Researcher: The target is the plant protein MIZU-KUSSEI 1, possibly just one domain of it.

Target sequence: MFKLLPMLSTGCKMVALLGRPNKAMLTDRATTVTLFGPRRGRICLAIQEDPRSAPYFLIELPILTTSLHKEMASGQVKLALESETKTHKKKLVEEYVWIVYFNGRKSGFAVRRKSSSEDEKQVMKVLRGVSMGAGVLPERGGGEEKDGDQLTYMRARFERVVGSKDSEALYMISPDGAMTGPEISIFLVRVK

Starting minibinder: MKEKGLSAEFRVSALFYYFFPEDEGEGKRLYDSASPSEKAYLDKLRKNFKDIEKARRRRRRRR

Structure prediction before any mutation:
């Protein structure tokens, strides 16, 4: 018998595999990554030390939700974010302006957020404590637009590998241990 | 329009060959034909990926 998170309201379904972390999911070095956004909009990337913490890196990418889902369906997603910084003493994840590359193609520029929007805060609240999952979240209550703007999300644990002060990579940890599902990797680099 | 003499097309190619190394020869050919400023960029990018690779190997040995 599986246990599901509470059923979400209209149009939102979420399945979580509670109690099934492998050793890689439990390491100090693993992080929680969430890719989320409206169906007809752009995706955001949020990186958290764990699924209950505030994100320490949050950025809206110049990548359509539909494009991300298409590449996930094809099996491989590689995101590269290249910082335009000249600062040597700032932590890599604190850099502000990023060039975004998606599966070997330049997608555009993005700016790291210092604080979450209301929708981003709602996503983090609804997903608090969720280690992995994918689905659609409910819209904000009362008086909101009808359809077509539902938030989608994908959350998983990622192995965080710090190369240097100027480079790190995040590699998705397979939730079932099998070789099914997309390979997702994210690189953050600073080239001076 | 890009300052510093590096085109967006070159940066995409560099990240593609180094990030998706399906053919080691492609990265070498890109480097050999690169201008001095392009080589400098590739050197820094290569160092970044090698640092990540080394760090990842150390983690996997500890398992």
């Amino acid at each position: 018998m599986f246990k599901l998170l509470p059923m979400l309201s209209t149009g939102c379904k979420m399945v979580a595999l509670l109690g099934r972390p492998n050793k890689a999911m439990l390491t100090d070095r693993a992080t929680t990554v969430t890719l989320f956004g409206p169906r007809r909009g752009r995706i955001c990337l949020a990186i958290q030390e764990d699924p209950r913490s505030a994100p320490y890196f949050l950025i809206e990418l110049p990548i359509l939700t539909t494009s991300l889902h298409k590449e996930m369906a094809s099996g491989q997603v590689k995101l590269a974010l290249e910082s335009e910084t000249k600062t040597h003493k700032k932590k890599l994840v604190e850099e502000y302006v990023w060039i975004v590359y998606f599966n070997g193609r330049k997608s555009g520029f993005a700016v790291r957020r210092k604080s979450s929007s209301e929708d981003e805060k709602q996503v983090m609240k609804v997903l608090r404590g969720v280690s992995m999952g994918a689905g659609v979240l409910p819209e904000r209550g009362g008086g909101e637009e009808k359809d077509g703007d539902q938030l989608t999300y994908m959350r998983a644990r990622f192995e965080r590998v710090v190369g240097s002060k100027d480079s790190e990579a995040l590699y998705m940890i397979s939730p079932d241990g099998a070789m099914t599902g997309p390979e997702i990797s994210i690189f953050l680099v600073r080239v001076k | 329009m890009k300052e510093k003499g590096l085109s967006a097309e070159f940066r995409v190619s560099a990240l593609f060959y180094y990030f998706f190394p399906e053919d080691e020869g492609e990265g070498k050919r890109l480097y050999d034909s690169a201008s001095p400023s392009e080589k400098a960029y590739l050197d820094k990018l290569r160092k970044n990926f090698k640092d990540i690779e080394k760090a990842r190997r150390r983690r996997r040995r500890r398992r």

Where is the site?

Modeller: Mostly on the target's strands and adjoining loops, which meet the binder's first and third helices. All structures and binding effects here are computed, not measured.

Researcher: Is the interaction likely to be reinforced by A55F+R56K?

Modeller: No, likely undermined badly, with no reliable pose. In the parent's third helix, Ala55 grazes the target's Val161 to Gly163, while Arg56 forms a salt bridge with target Glu159 and rests on Val161 and Tyr171. Crowding or lysine's shorter reach could be responsible.

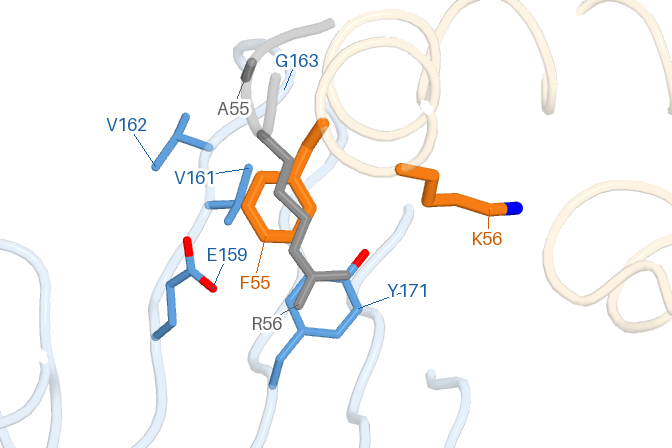
A55F+R56K laid onto the parent's pose near target Glu159, Val161 and Tyr171, with old side chains gray, new ones orange and target residues blue. Each close-up shows one of several predicted models, with close polar atoms joined by dashes; some don't hold up in repeat predictions, and the text doesn't count them.

Researcher: Is D51G predicted to bind worse than the parent?

Modeller: Yes, worse, and its placement is uncertain. The binder's Asp51 lies against target Gly163. Glycine removes that side chain and may loosen the third helix.

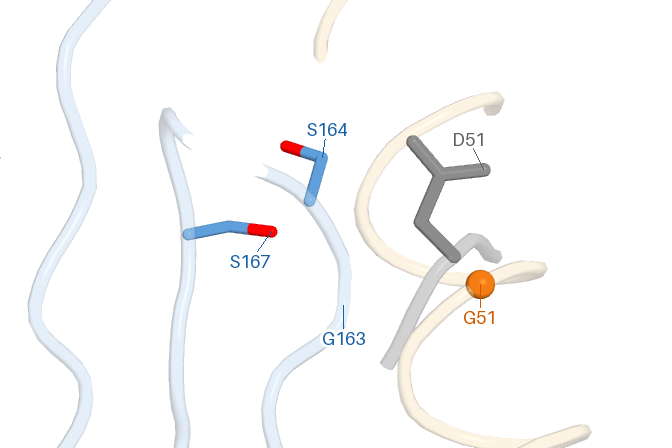
D51G near target Gly163, Ser164 and Ser167.

Researcher: I'm curious whether D51E leaves the target bound more firmly.

Modeller: No, less firmly in the prediction. Glutamate still touches target Gly163, but contacts vanish elsewhere, including binder Asn48's hydrogen bond to the target's Arg190 backbone. With glycine also faring worse, aspartate's length may matter.

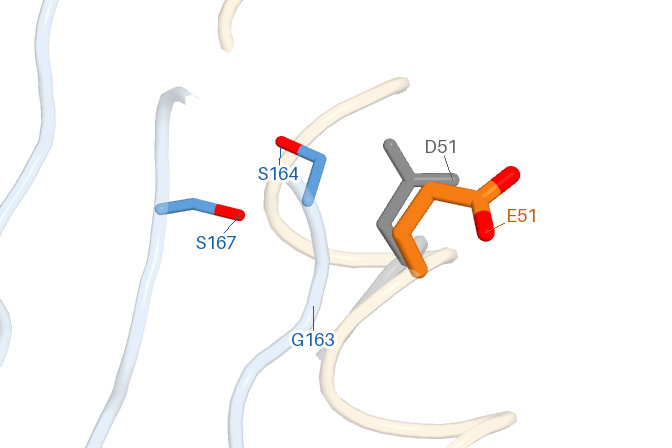
D51E beside target Gly163, Ser164 and Ser167.

Researcher: Is F19W+R56F likely to reinforce binding?

Modeller: No, likely to undermine it, and no dependable pose emerges. Phe19, in the binder's first helix, sits on target Phe187, where tryptophan may be too bulky. Phenylalanine also cannot replace Arg56's salt bridge to target Glu159. Either mutation could be the cause.

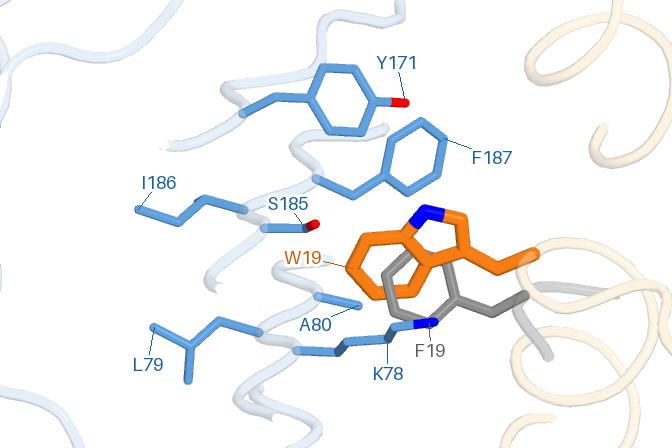
F19W near target Lys78, Tyr171 and Phe187.

Researcher: Is L45F a worse binder than the parent?

Modeller: Yes, far worse by prediction, without a clear binding position. Leu45, on the binder's third helix, only brushes target Val191. A rigid ring may fit poorly there or disturb the binder's own packing.

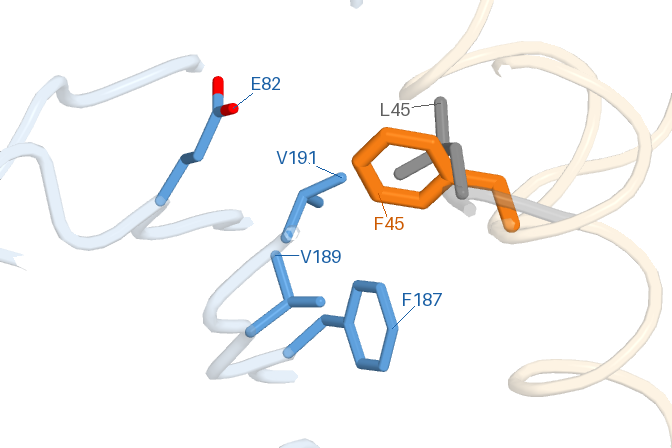
L45F near target Phe187, Val189 and Val191.

Researcher: Does F20L hold the target more firmly?

Modeller: No, less firmly is the expectation, and the pose is unresolved. The binder's loop residue Phe20 leans on target Lys78. A flat ring may cover lysine's hydrocarbon stem better than leucine does.

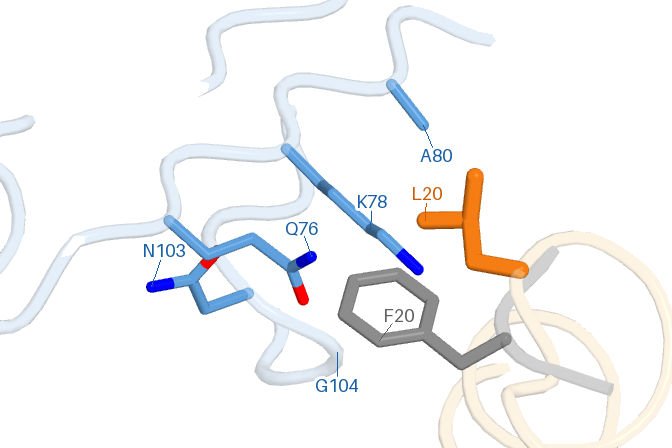
F20L near target Lys78, Asn103 and Gly104.

Researcher: Is A55L likely to strengthen the interaction?

Modeller: No, likely to weaken it greatly, leaving no trustworthy pose. This step changes the binder's Ala55 alone, suggesting that its light contact with target Val161 to Gly163 reflects a tight gap with little room to fill.

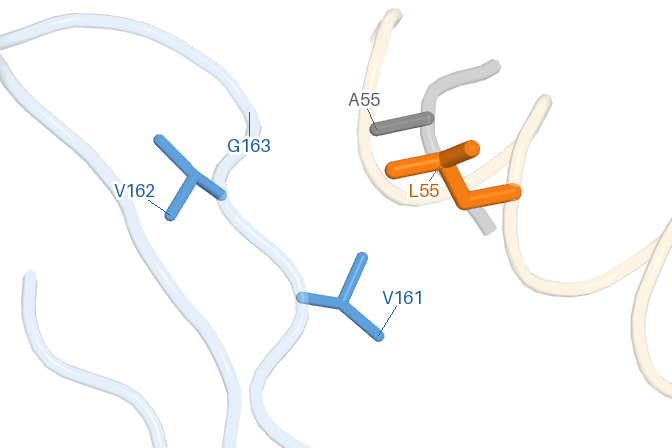
A55L facing target Val161, Val162 and Gly163.

Researcher: Is L15M+K44Y worse at binding?

Modeller: Yes, predicted to be worse, with uncertain docking. The parent's Leu15 rests on target Tyr101, and its Lys44 lies along target Val191 and Lys192, hydrogen bonding to the latter's backbone. Methionine adds flexibility and tyrosine removes a charge, but their effects cannot be separated.

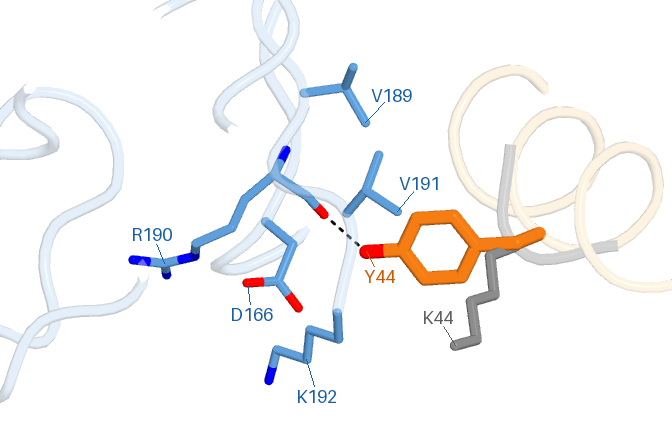
K44Y near target Asp166, Val191 and Lys192.

Researcher: What about V12E+L15H: is the target bound more firmly?

Modeller: Yes, more firmly in the model, so this becomes the parent. Both mutations lie in the first helix. Val12 touched the target's Tyr101 and Gly104 to Lys106; Glu12 keeps the Arg105 contact and hydrogen bonds to the Lys106 backbone. His15 retains leucine's packing on target Tyr101 and adds a hydrogen bond to Glu82.

Binder Arg11 loses touch with target Tyr101, and binder Lys44 with target Lys192. The new polar bonds plausibly outweigh that, though neither mutation can be credited alone.

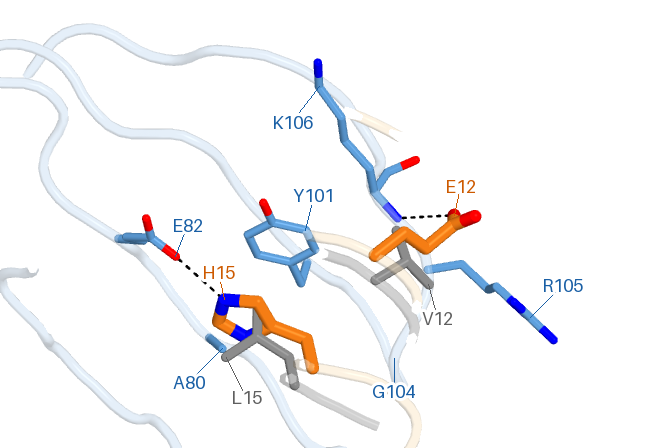
V12E+L15H among target Glu82, Tyr101, Arg105 and Lys106.

Researcher: Is L45E likely to reinforce the new parent's interaction?

Modeller: No, likely to undermine it severely, with no settled pose. The binder's Leu45 skims target Val189 and Val191, greasy surroundings for a charge. Since phenylalanine also fared badly, both shape and hydrophobicity seem to count.

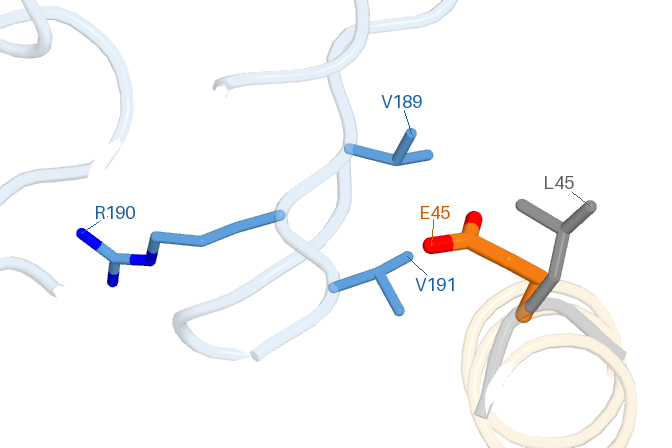
L45E laid onto the parent's pose near target Val189, Arg190 and Val191.

Researcher: Does F20M+A55F bind worse than the parent?

Modeller: Yes, much worse, as computed. The parent's Phe20 now touches target Asn103 and Gly104, whereas Met20 touches Lys78 and Asn103. Phe55 presses on target Gly163, and binder Ile52 gains contact with Val161, but binder Asn48 and Arg59 lose hydrogen bonds to target Ser167 and Arg160. The ring may displace the third helix, though methionine could contribute.

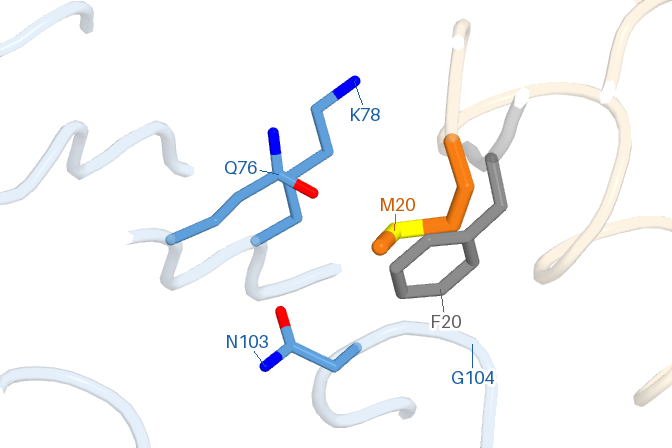
F20M near target Lys78, Asn103 and Gly104.

Researcher: I wonder whether R11D gives a firmer hold.

Modeller: No, a looser one is predicted. Arg11, in the binder's first helix, forms salt bridges with target Glu82 and Glu84 and touches Ile99. Aspartate pairs with target Lys106 instead, and binder Glu12 loses its hydrogen bond to that residue's backbone. Placing an acid near the glutamates seems a poor trade.

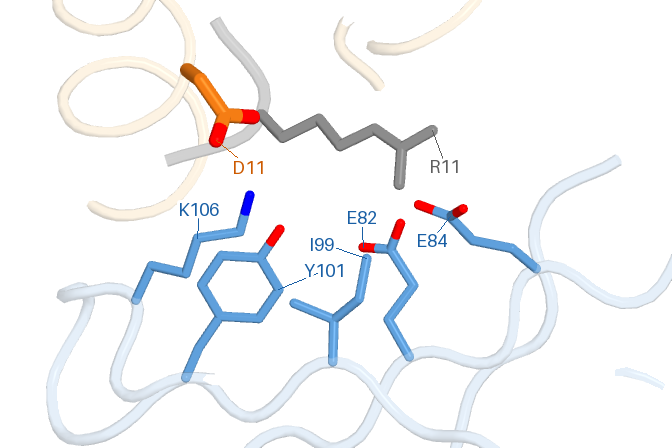
R11D near target Glu82, Glu84 and Lys106.

Researcher: Is A8Y likely to reinforce the interaction?

Modeller: Yes, likely reinforced, and it is carried into the parent. Ala8, early in the binder's first helix, scarcely reaches target Lys106. Tyrosine packs against the target's Ile99, Lys106 and Phe109, probably covering nonpolar surface that alanine left open.

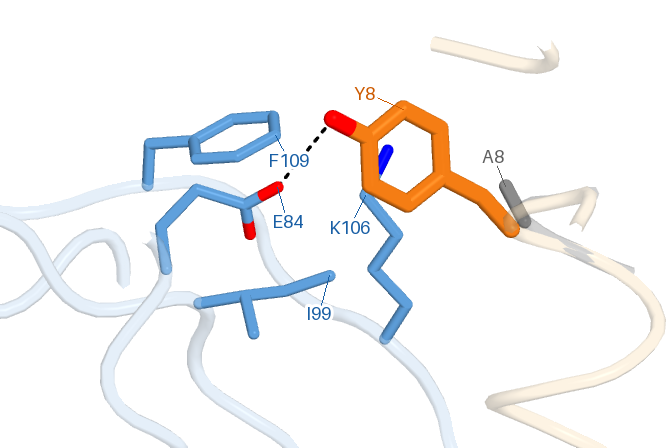
A8Y against target Ile99, Lys106 and Phe109.

Researcher: Is K44I+A55T worse than that parent?

Modeller: Yes, modelled as worse. Ile44 keeps the contact with target Val191 but loses the salt bridge that Lys44 now makes with Asp166. Thr55 sits closer than alanine, packing on target Val161 and hydrogen bonding to the Val162 backbone, while binder Leu45 leaves Val191. Lost charge or added bulk could explain the decline.

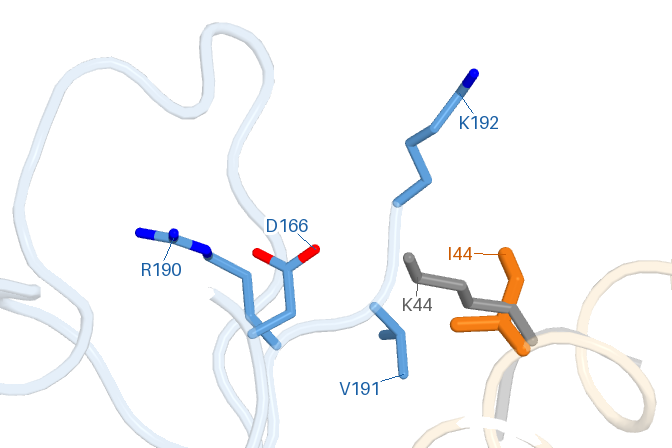
K44I near target Asp166 and Val191.

Researcher: Does R11K leave the target more firmly bound?

Modeller: No, less firmly, the prediction says. Lysine preserves the salt bridges to target Glu82 and Glu84, although binder Leu45 loses contact with target Val191. The local contacts don't explain this result, but positive charge alone appears insufficient.

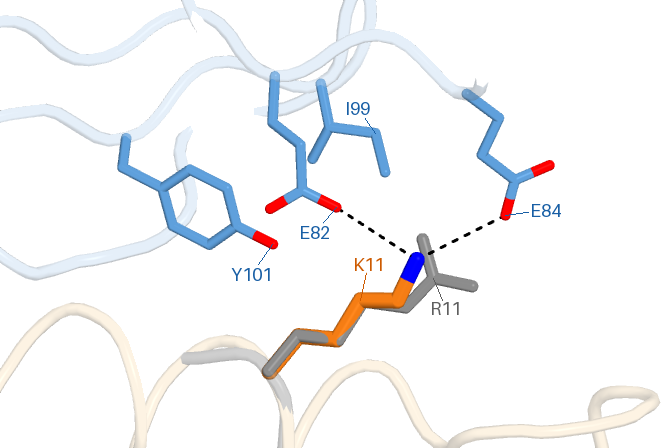
R11K near target Glu82 and Glu84.

Researcher: Which design is best overall?

Modeller: The one carrying A8Y+V12E+L15H. It is predicted to bind far better than the start, with a confidently modelled interface.

Final sequence: MKEKGLSYEFRESAHFYYFFPEDEGEGKRLYDSASPSEKAYLDKLRKNFKDIEKARRRRRRRR

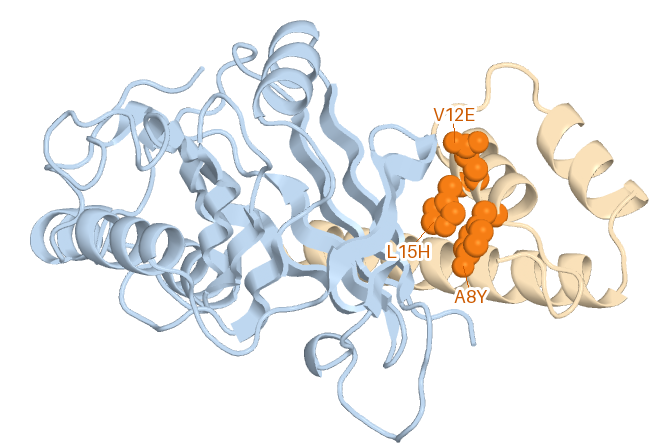
The final complex, with the target pale blue, the binder pale orange and side chains that differ from the start as orange spheres.

Researcher: What does this target want from a binder?

Modeller: On the binder's first helix, the predictions favor tyrosine at 8 over target Ile99 and Phe109, and arginine at 11 facing Glu82 and Glu84. They also favor Glu12 and His15 together, hydrogen bonding to the target's Lys106 backbone and Glu82. Binder Phe19 and Phe20 supply rings against target Phe187 and Lys78.

On the third helix, they favor keeping Leu45 by target Val191, Asp51 by Gly163 and a small alanine at 55. Binder Lys44 and Arg56 pair with target Asp166 and Glu159, though neither was changed alone. The binder's Tyr41 and Asn48 add hydrogen bonds and its Phe49 and Ile52 add packing, all untested by mutation.

The predictions argue against bulk at binder position 55, a ring or an acid at 45, and even conservative swaps at 11, 20 and 51.